User: The target is a helix-turn-helix transcriptional regulator from the Terrabacteria group.

Target sequence: MKKQDCEKAGVFGMCPFVTAQHLLSGKWAILILQKLADGPKRFGALQRQIDITQATLSNQLKHLEGEGLIHREVFAEVPPRVEYSLTPIGEAFRPVLESIETWGNAYIAYLKEKTAH

Starting minibinder sequence: PTKKEQAREHLIRAYYEFKELSKKYHNEEAANDIIPALARGNDFLDDRKEGDPDSDIDNYFKDFDREYDELIAELKAQ

Predicted starting complex, target first:
Amino acid sequence: MKKQDCEKAGVFGMCPFVTAQHLLSGKWAILILQKLADGPKRFGALQRQIDITQATLSNQLKHLEGEGLIHREVFAEVPPRVEYSLTPIGEAFRPVLESIETWGNAYIAYLKEKTAH
Amino acid sequence: PTKKEQAREHLIRAYYEFKELSKKYHNEEAANDIIPALARGNDFLDDRKEGDPDSDIDNYFKDFDREYDELIAELKAQ
């Protein structure tokens, strides 16, 4: 870890943890990225898989696209078809998703032991 | 035509109508703002299962028409 970069007051683009926290902020970003790791998806598929309102998903997709993590492909049909996918830097998030799953499963086991009594 | 076919035609008409209105209101930069809504409507129709009631289409398109009206209002406001 580069402690000097995080000691610069957690500036976006300088501290990797602040940068990641900004990009993954909110309730939905990790879930959206996790679903897109399976391949391109249409809006409806994402919405059904995440249990999220249309307005919230639309805003989250705009945010992730604006940050360069996902790509929106418009296919020239009438009416147009749209698919969302990970960009190359979004694809680089896969090892993070794997680590989150590993740690998340450990925490879930901790929760089950905590409530078993 | 089936309710599903009528609904798809509705999306097609909305696509062309919105393009013409964007020209009318001198806001062609916004002409593509309707595309996500059209794509969602098309996805809804494509994802329907055998046995799904036609009333679901009617209910979905009430929401679509409301979103369309909001897009038109934004188009006019520039």

All structures and effects here come from computation, not from experiment.

Evaluate I12L: better binder, worse binder, or equivalent?

Model: A worse binder, by prediction. I12, in the binder's first helix, rests against the target's loop residues V78 and P79, whereas the leucine candidate has no reliable placement. Both side chains are hydrophobic, so the fit may depend on isoleucine's branching close to the backbone.

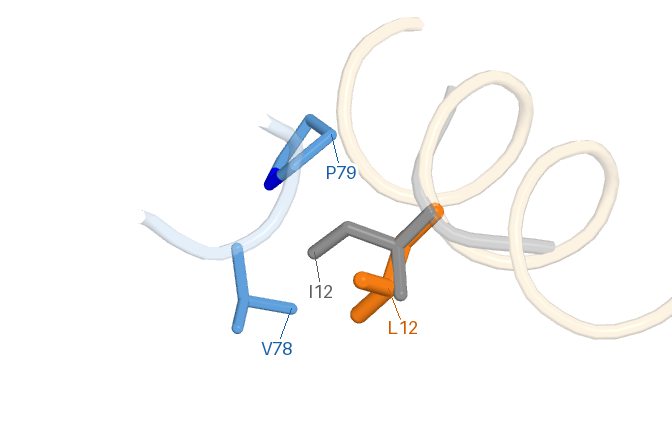
I12L beside target V78 and P79, with the old side chain gray, the new one orange and target residues blue. In every panel, a dashed line is a polar contact in that particular model; only those that persist from model to model count as bonds in the text.

User: Suppose D46S is introduced. What happens to binding?

Model: Predicted binding stays put. D46, in the binder's second helix, forms a salt bridge with target R42, which serine only grazes. Binder R8 gains contact with target P79, while binder Y15 loses contact with target P80. This salt bridge seems dispensable, but the substitution offers no advantage and is not kept.

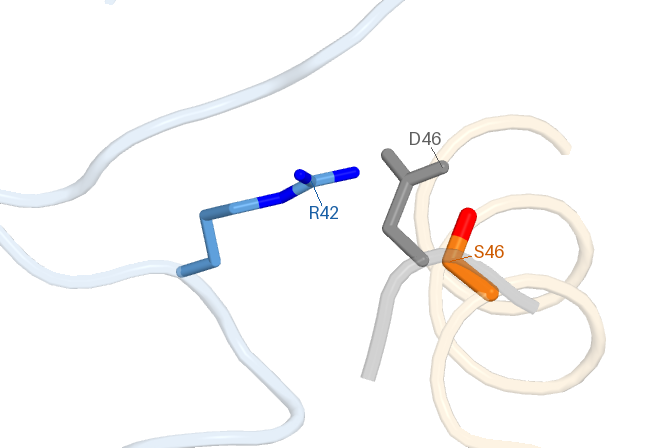
D46S shown with target R42.

User: Is R40K expected to increase the binder's affinity for the target?

Model: No; a decrease is expected. R40, in the binder's second helix, lies against target F43 and Q54. Lysine preserves the positive charge, yet leaves the binding arrangement uncertain. That suggests arginine's reach or its flat guanidinium group matters beyond charge alone.

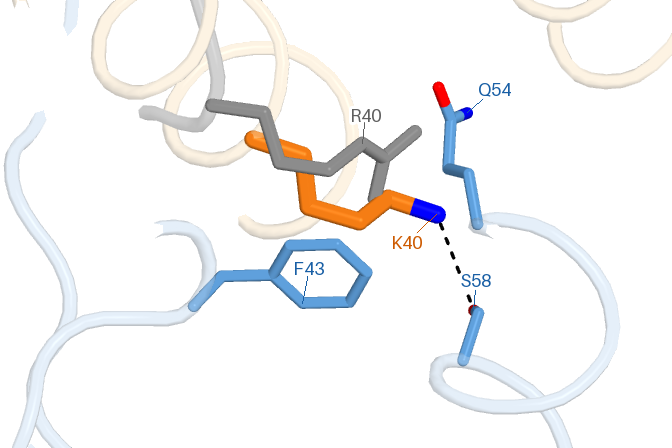
R40K with target F43, Q54 and S58.

User: Is the E67Q candidate predicted to bind more strongly?

Model: No, it is predicted to be comparable, and it is not carried forward. E67, in the binder's third helix, hydrogen-bonds to target Q54, while glutamine makes only marginal contact there. The bond therefore appears to contribute little.

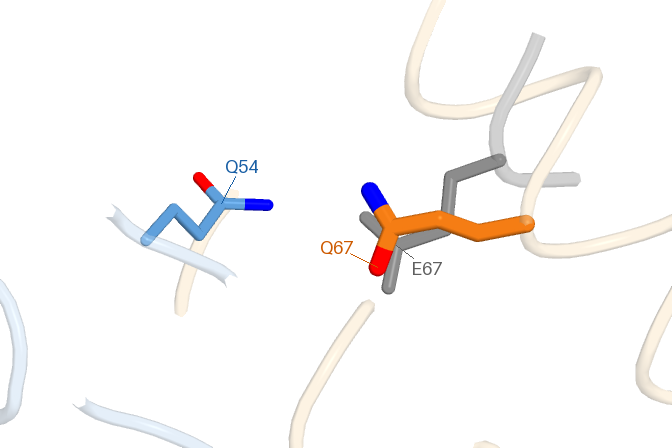
E67Q next to target Q54.

User: What does F61M do to affinity?

Model: Nothing meaningful; computed affinity holds steady. Neither phenylalanine nor methionine at this position in the binder's third helix touches the target consistently. Exchanging these hydrophobic side chains seems tolerated, and F61 stays.

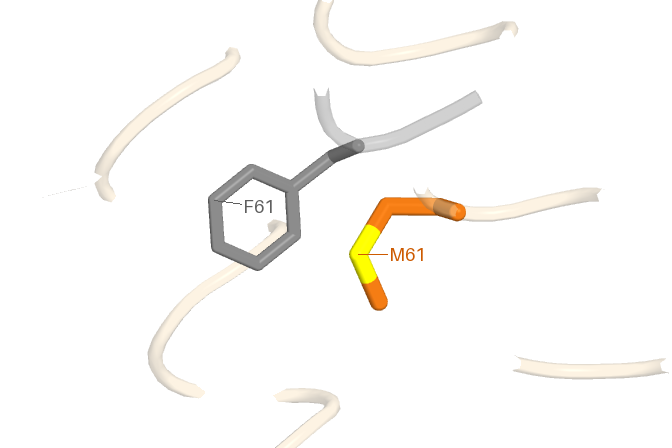
F61M, with no target residue close enough to be drawn.

User: How does D43L compare: better, worse, or equivalent?

Model: Worse, according to the prediction. D43, in the binder's second helix, both nestles against target R42 and forms a salt bridge with it. With leucine, no dependable complex emerges. A likely reason is that a hydrocarbon side chain cannot pair with the arginine's charge.

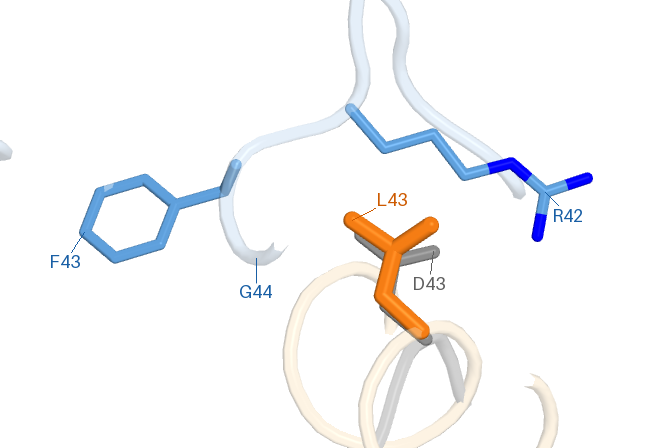
D43L laid onto the earlier design's pose, with target R42, F43 and G44.

User: And if D43N goes in, what happens to binding?

Model: Predicted binding decreases, and the binder's placement is again uncertain. Asparagine is close to aspartate in size and can form hydrogen bonds, but cannot keep the salt bridge to target R42. Together with the leucine result, this points to a need for negative charge at binder position 43.

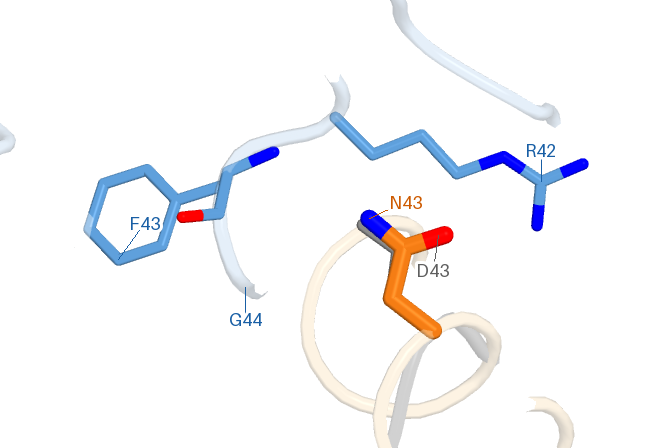
D43N laid onto the earlier design's pose, with target R42, F43 and G44.

User: Is A39Y expected to increase affinity?

Model: No; a decrease is expected. A39, in the binder's second helix, tucks against the target's strand residues R81 and V82. The tyrosine candidate cannot be positioned with confidence, plausibly because an aromatic ring needs far more room than alanine's methyl group.

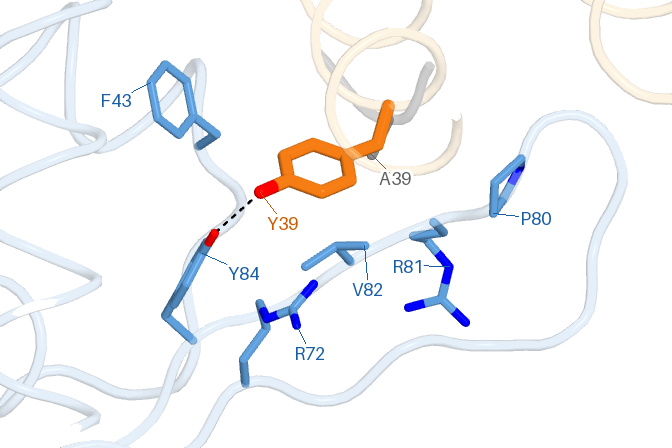
A39Y among target F43, R72, P80, R81, V82 and Y84.

User: Is the Y16I candidate predicted to bind more strongly?

Model: No, it is predicted to bind more weakly. Y16, in the binder's first helix, leans on target V78, and isoleucine yields no trustworthy arrangement to compare. Tyrosine's broad ring may cover this loop in a way the shorter side chain cannot. The starting sequence is still the best design so far.

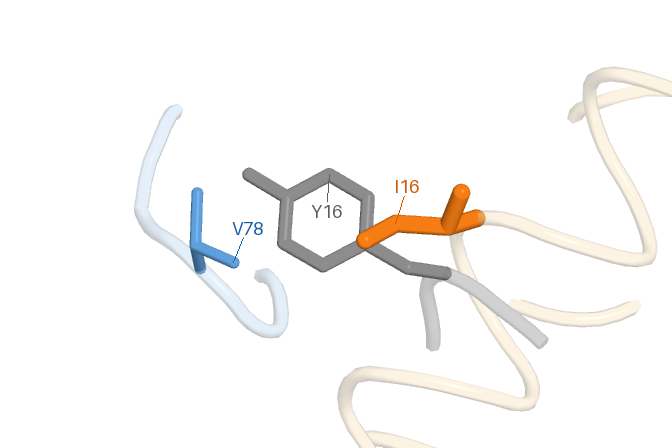
Y16I beside target V78.

User: What does L38I do to affinity?

Model: It raises the predicted affinity. L38, in the binder's second helix, sits against target P80, while isoleucine only brushes target P79 and P80. These lighter contacts do not explain the gain. The L38I candidate becomes the best design so far.

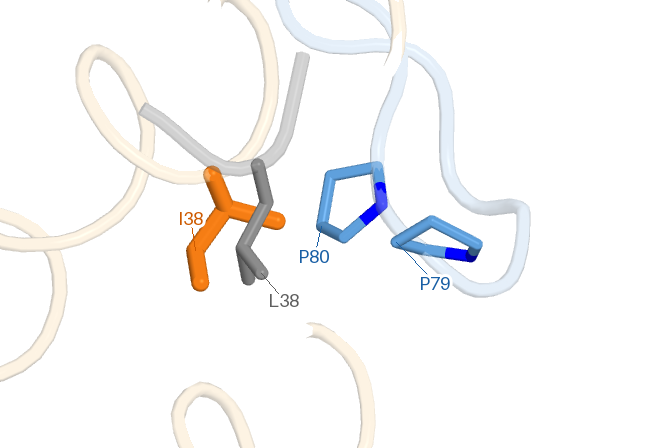
L38I with target P79 and P80.

User: Evaluate A39E on top of L38I: better binder, worse binder, or equivalent?

Model: A far worse binder, by prediction, so A39 stays. Here the binder's alanine contacts target V82, and glutamate leaves no credible bound arrangement. As with tyrosine, crowding is a plausible cause, and burying a charge beside a hydrophobic valine could add to the cost.

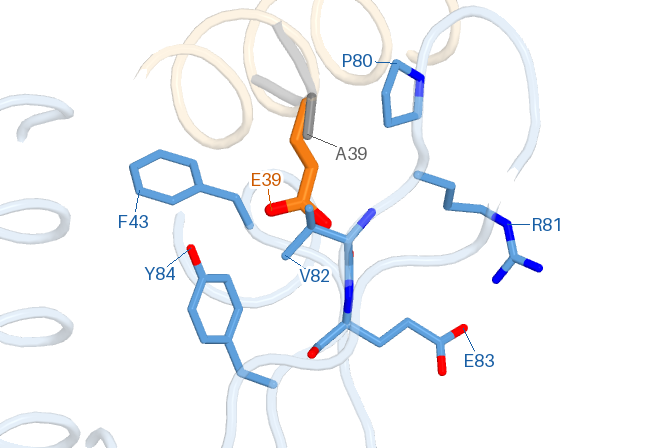
A39E laid onto the earlier design's pose, with target F43, P80, R81, V82, E83 and Y84.

User: Suppose L75F is introduced. What happens to binding?

Model: Predicted binding increases greatly. Neither leucine nor phenylalanine at this position in the binder's third helix makes lasting contact with the target, so the differences appear elsewhere. Relative to the L38I design, binder L11 gains contact with target P79, binder Y15 meets target V78, and binder D33 forms a salt bridge with target K62. Binder Y60 loses its packing against target Q54.

The larger ring may adjust how the binder's helices sit together, though that is an inference. The best design so far is now L38I+L75F.

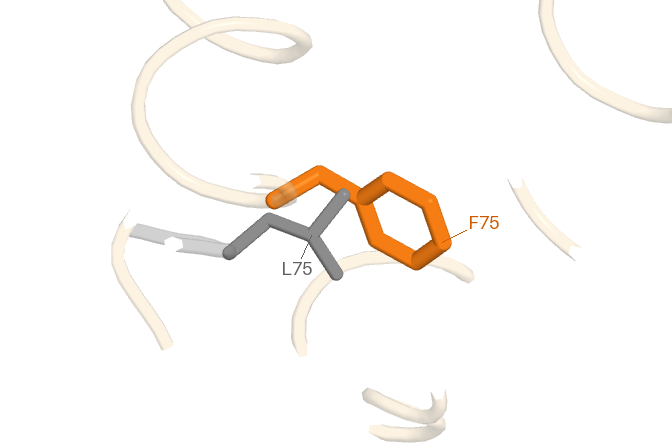
L75F, with no target residue near enough to be drawn.

User: Is P36D expected to increase affinity?

Model: Yes, a large increase is expected. P36, in the binder's second helix, simply rests against target R72, whereas aspartate forms a salt bridge with it. Binder N42 also gains hydrogen bonds to the backbone of target P79 and P80, and binder E67 replaces binder Y60 as a hydrogen-bond partner of target Q54.

Charge pairing probably helps, and removing proline, which lacks a backbone hydrogen-bond donor, may also let the helix settle differently. P36D is carried forward with L38I and L75F.

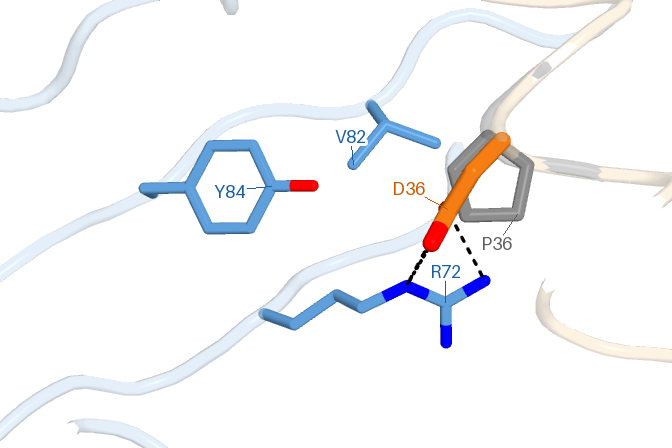
P36D with target R72, V82 and Y84.

User: Is the D36Q candidate predicted to bind more strongly?

Model: No, it is predicted to bind more weakly, so D36 stays. Glutamine gives up the salt bridge to target R72 and instead touches and hydrogen-bonds to target Y84. Binder A39 also loses contact with target R81. The new contacts apparently do not compensate, supporting the idea that aspartate's charge matters here.

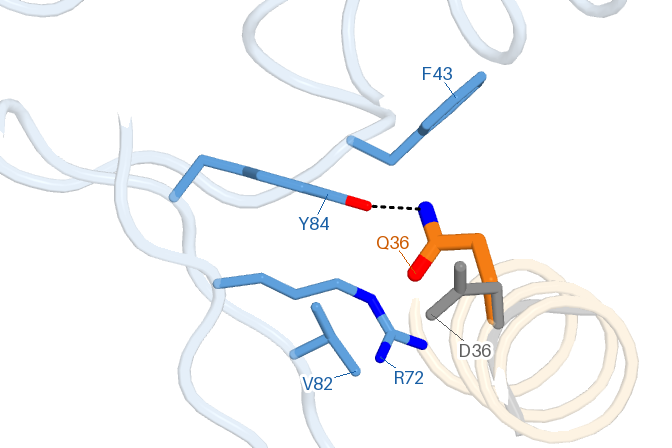
D36Q with target F43, R72, V82 and Y84.

User: What does I35V do to affinity?

Model: Nothing meaningful; modelled affinity holds steady. Both side chains, in the binder's second helix, fit against target V74 and P80, although binder N32 loses a hydrogen bond to target R72 in the valine candidate. A slightly smaller branched hydrophobic residue seems sufficient, but with no gain, I35 is retained.

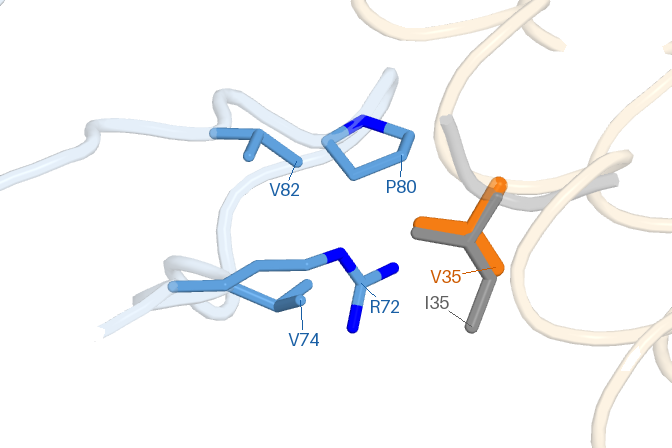
I35V among target R72, V74, P80 and V82.

User: Evaluate R8W: better binder, worse binder, or equivalent?

Model: Equivalent, by prediction, and it is not kept. R8, in the binder's first helix, lies against target P79, and tryptophan does the same. This contact seems to require neither a positive charge nor an aromatic ring.

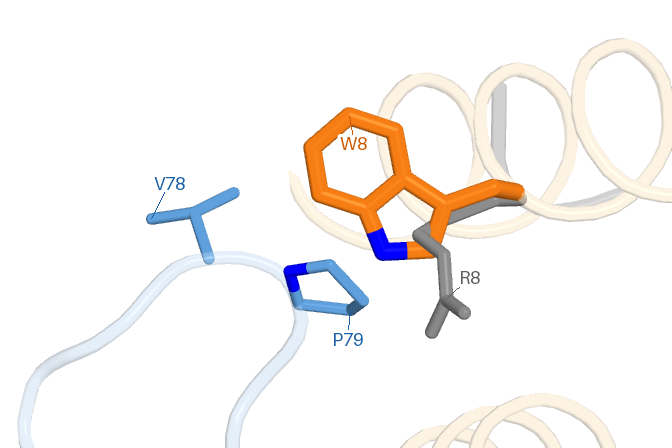
R8W beside target V78 and P79.

User: Which design is best overall, and what does this target want from a binder?

Model: The best is P36D+L38I+L75F, which has a confidently modelled interface and is predicted to bind far better than the starting design.

Final sequence: PTKKEQAREHLIRAYYEFKELSKKYHNEEAANDIIDAIARGNDFLDDRKEGDPDSDIDNYFKDFDREYDELIAEFKAQ

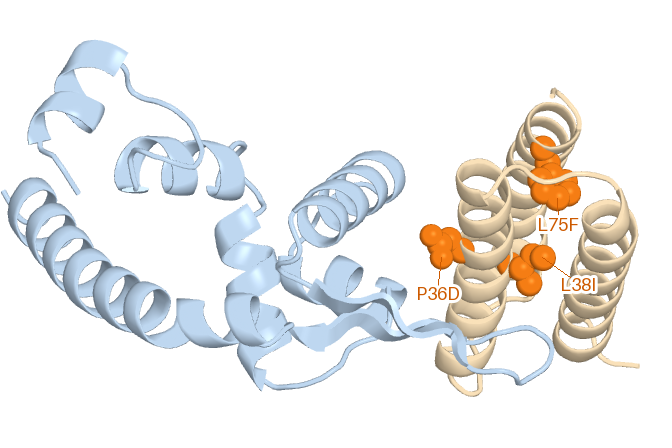
The whole final complex, with the target pale blue, the binder pale orange and the side chains of P36D+L38I+L75F as orange spheres.

The predictions favor well-fitted nonpolar contact around the target's V78, P79 and P80 loop, supplied by binder L11, I12, Y15, Y16, I35 and I38, with binder N42 bonding to the loop's backbone. Shape appears to matter: isoleucine is preferred to leucine at binder positions 12 and 38, and tyrosine to isoleucine at 16. Position 35 also accepts valine, and position 8 tryptophan.

Along the binder's second helix, they favor aspartate at 36 and 43 to pair with target R72 and R42 respectively, arginine at 40 against target F43 and Q54, and a small alanine at 39 against the target's strand. Away from the interface, phenylalanine is favored at binder position 75, probably for an indirect effect.

The substitutions to avoid, on these predictions, are bulky or acidic residues at binder position 39, neutral replacements for D36 or D43, and lysine at 40. Not every polar contact is equally valuable, since those of binder D46 and E67 can each be lost from the starting design with little predicted effect.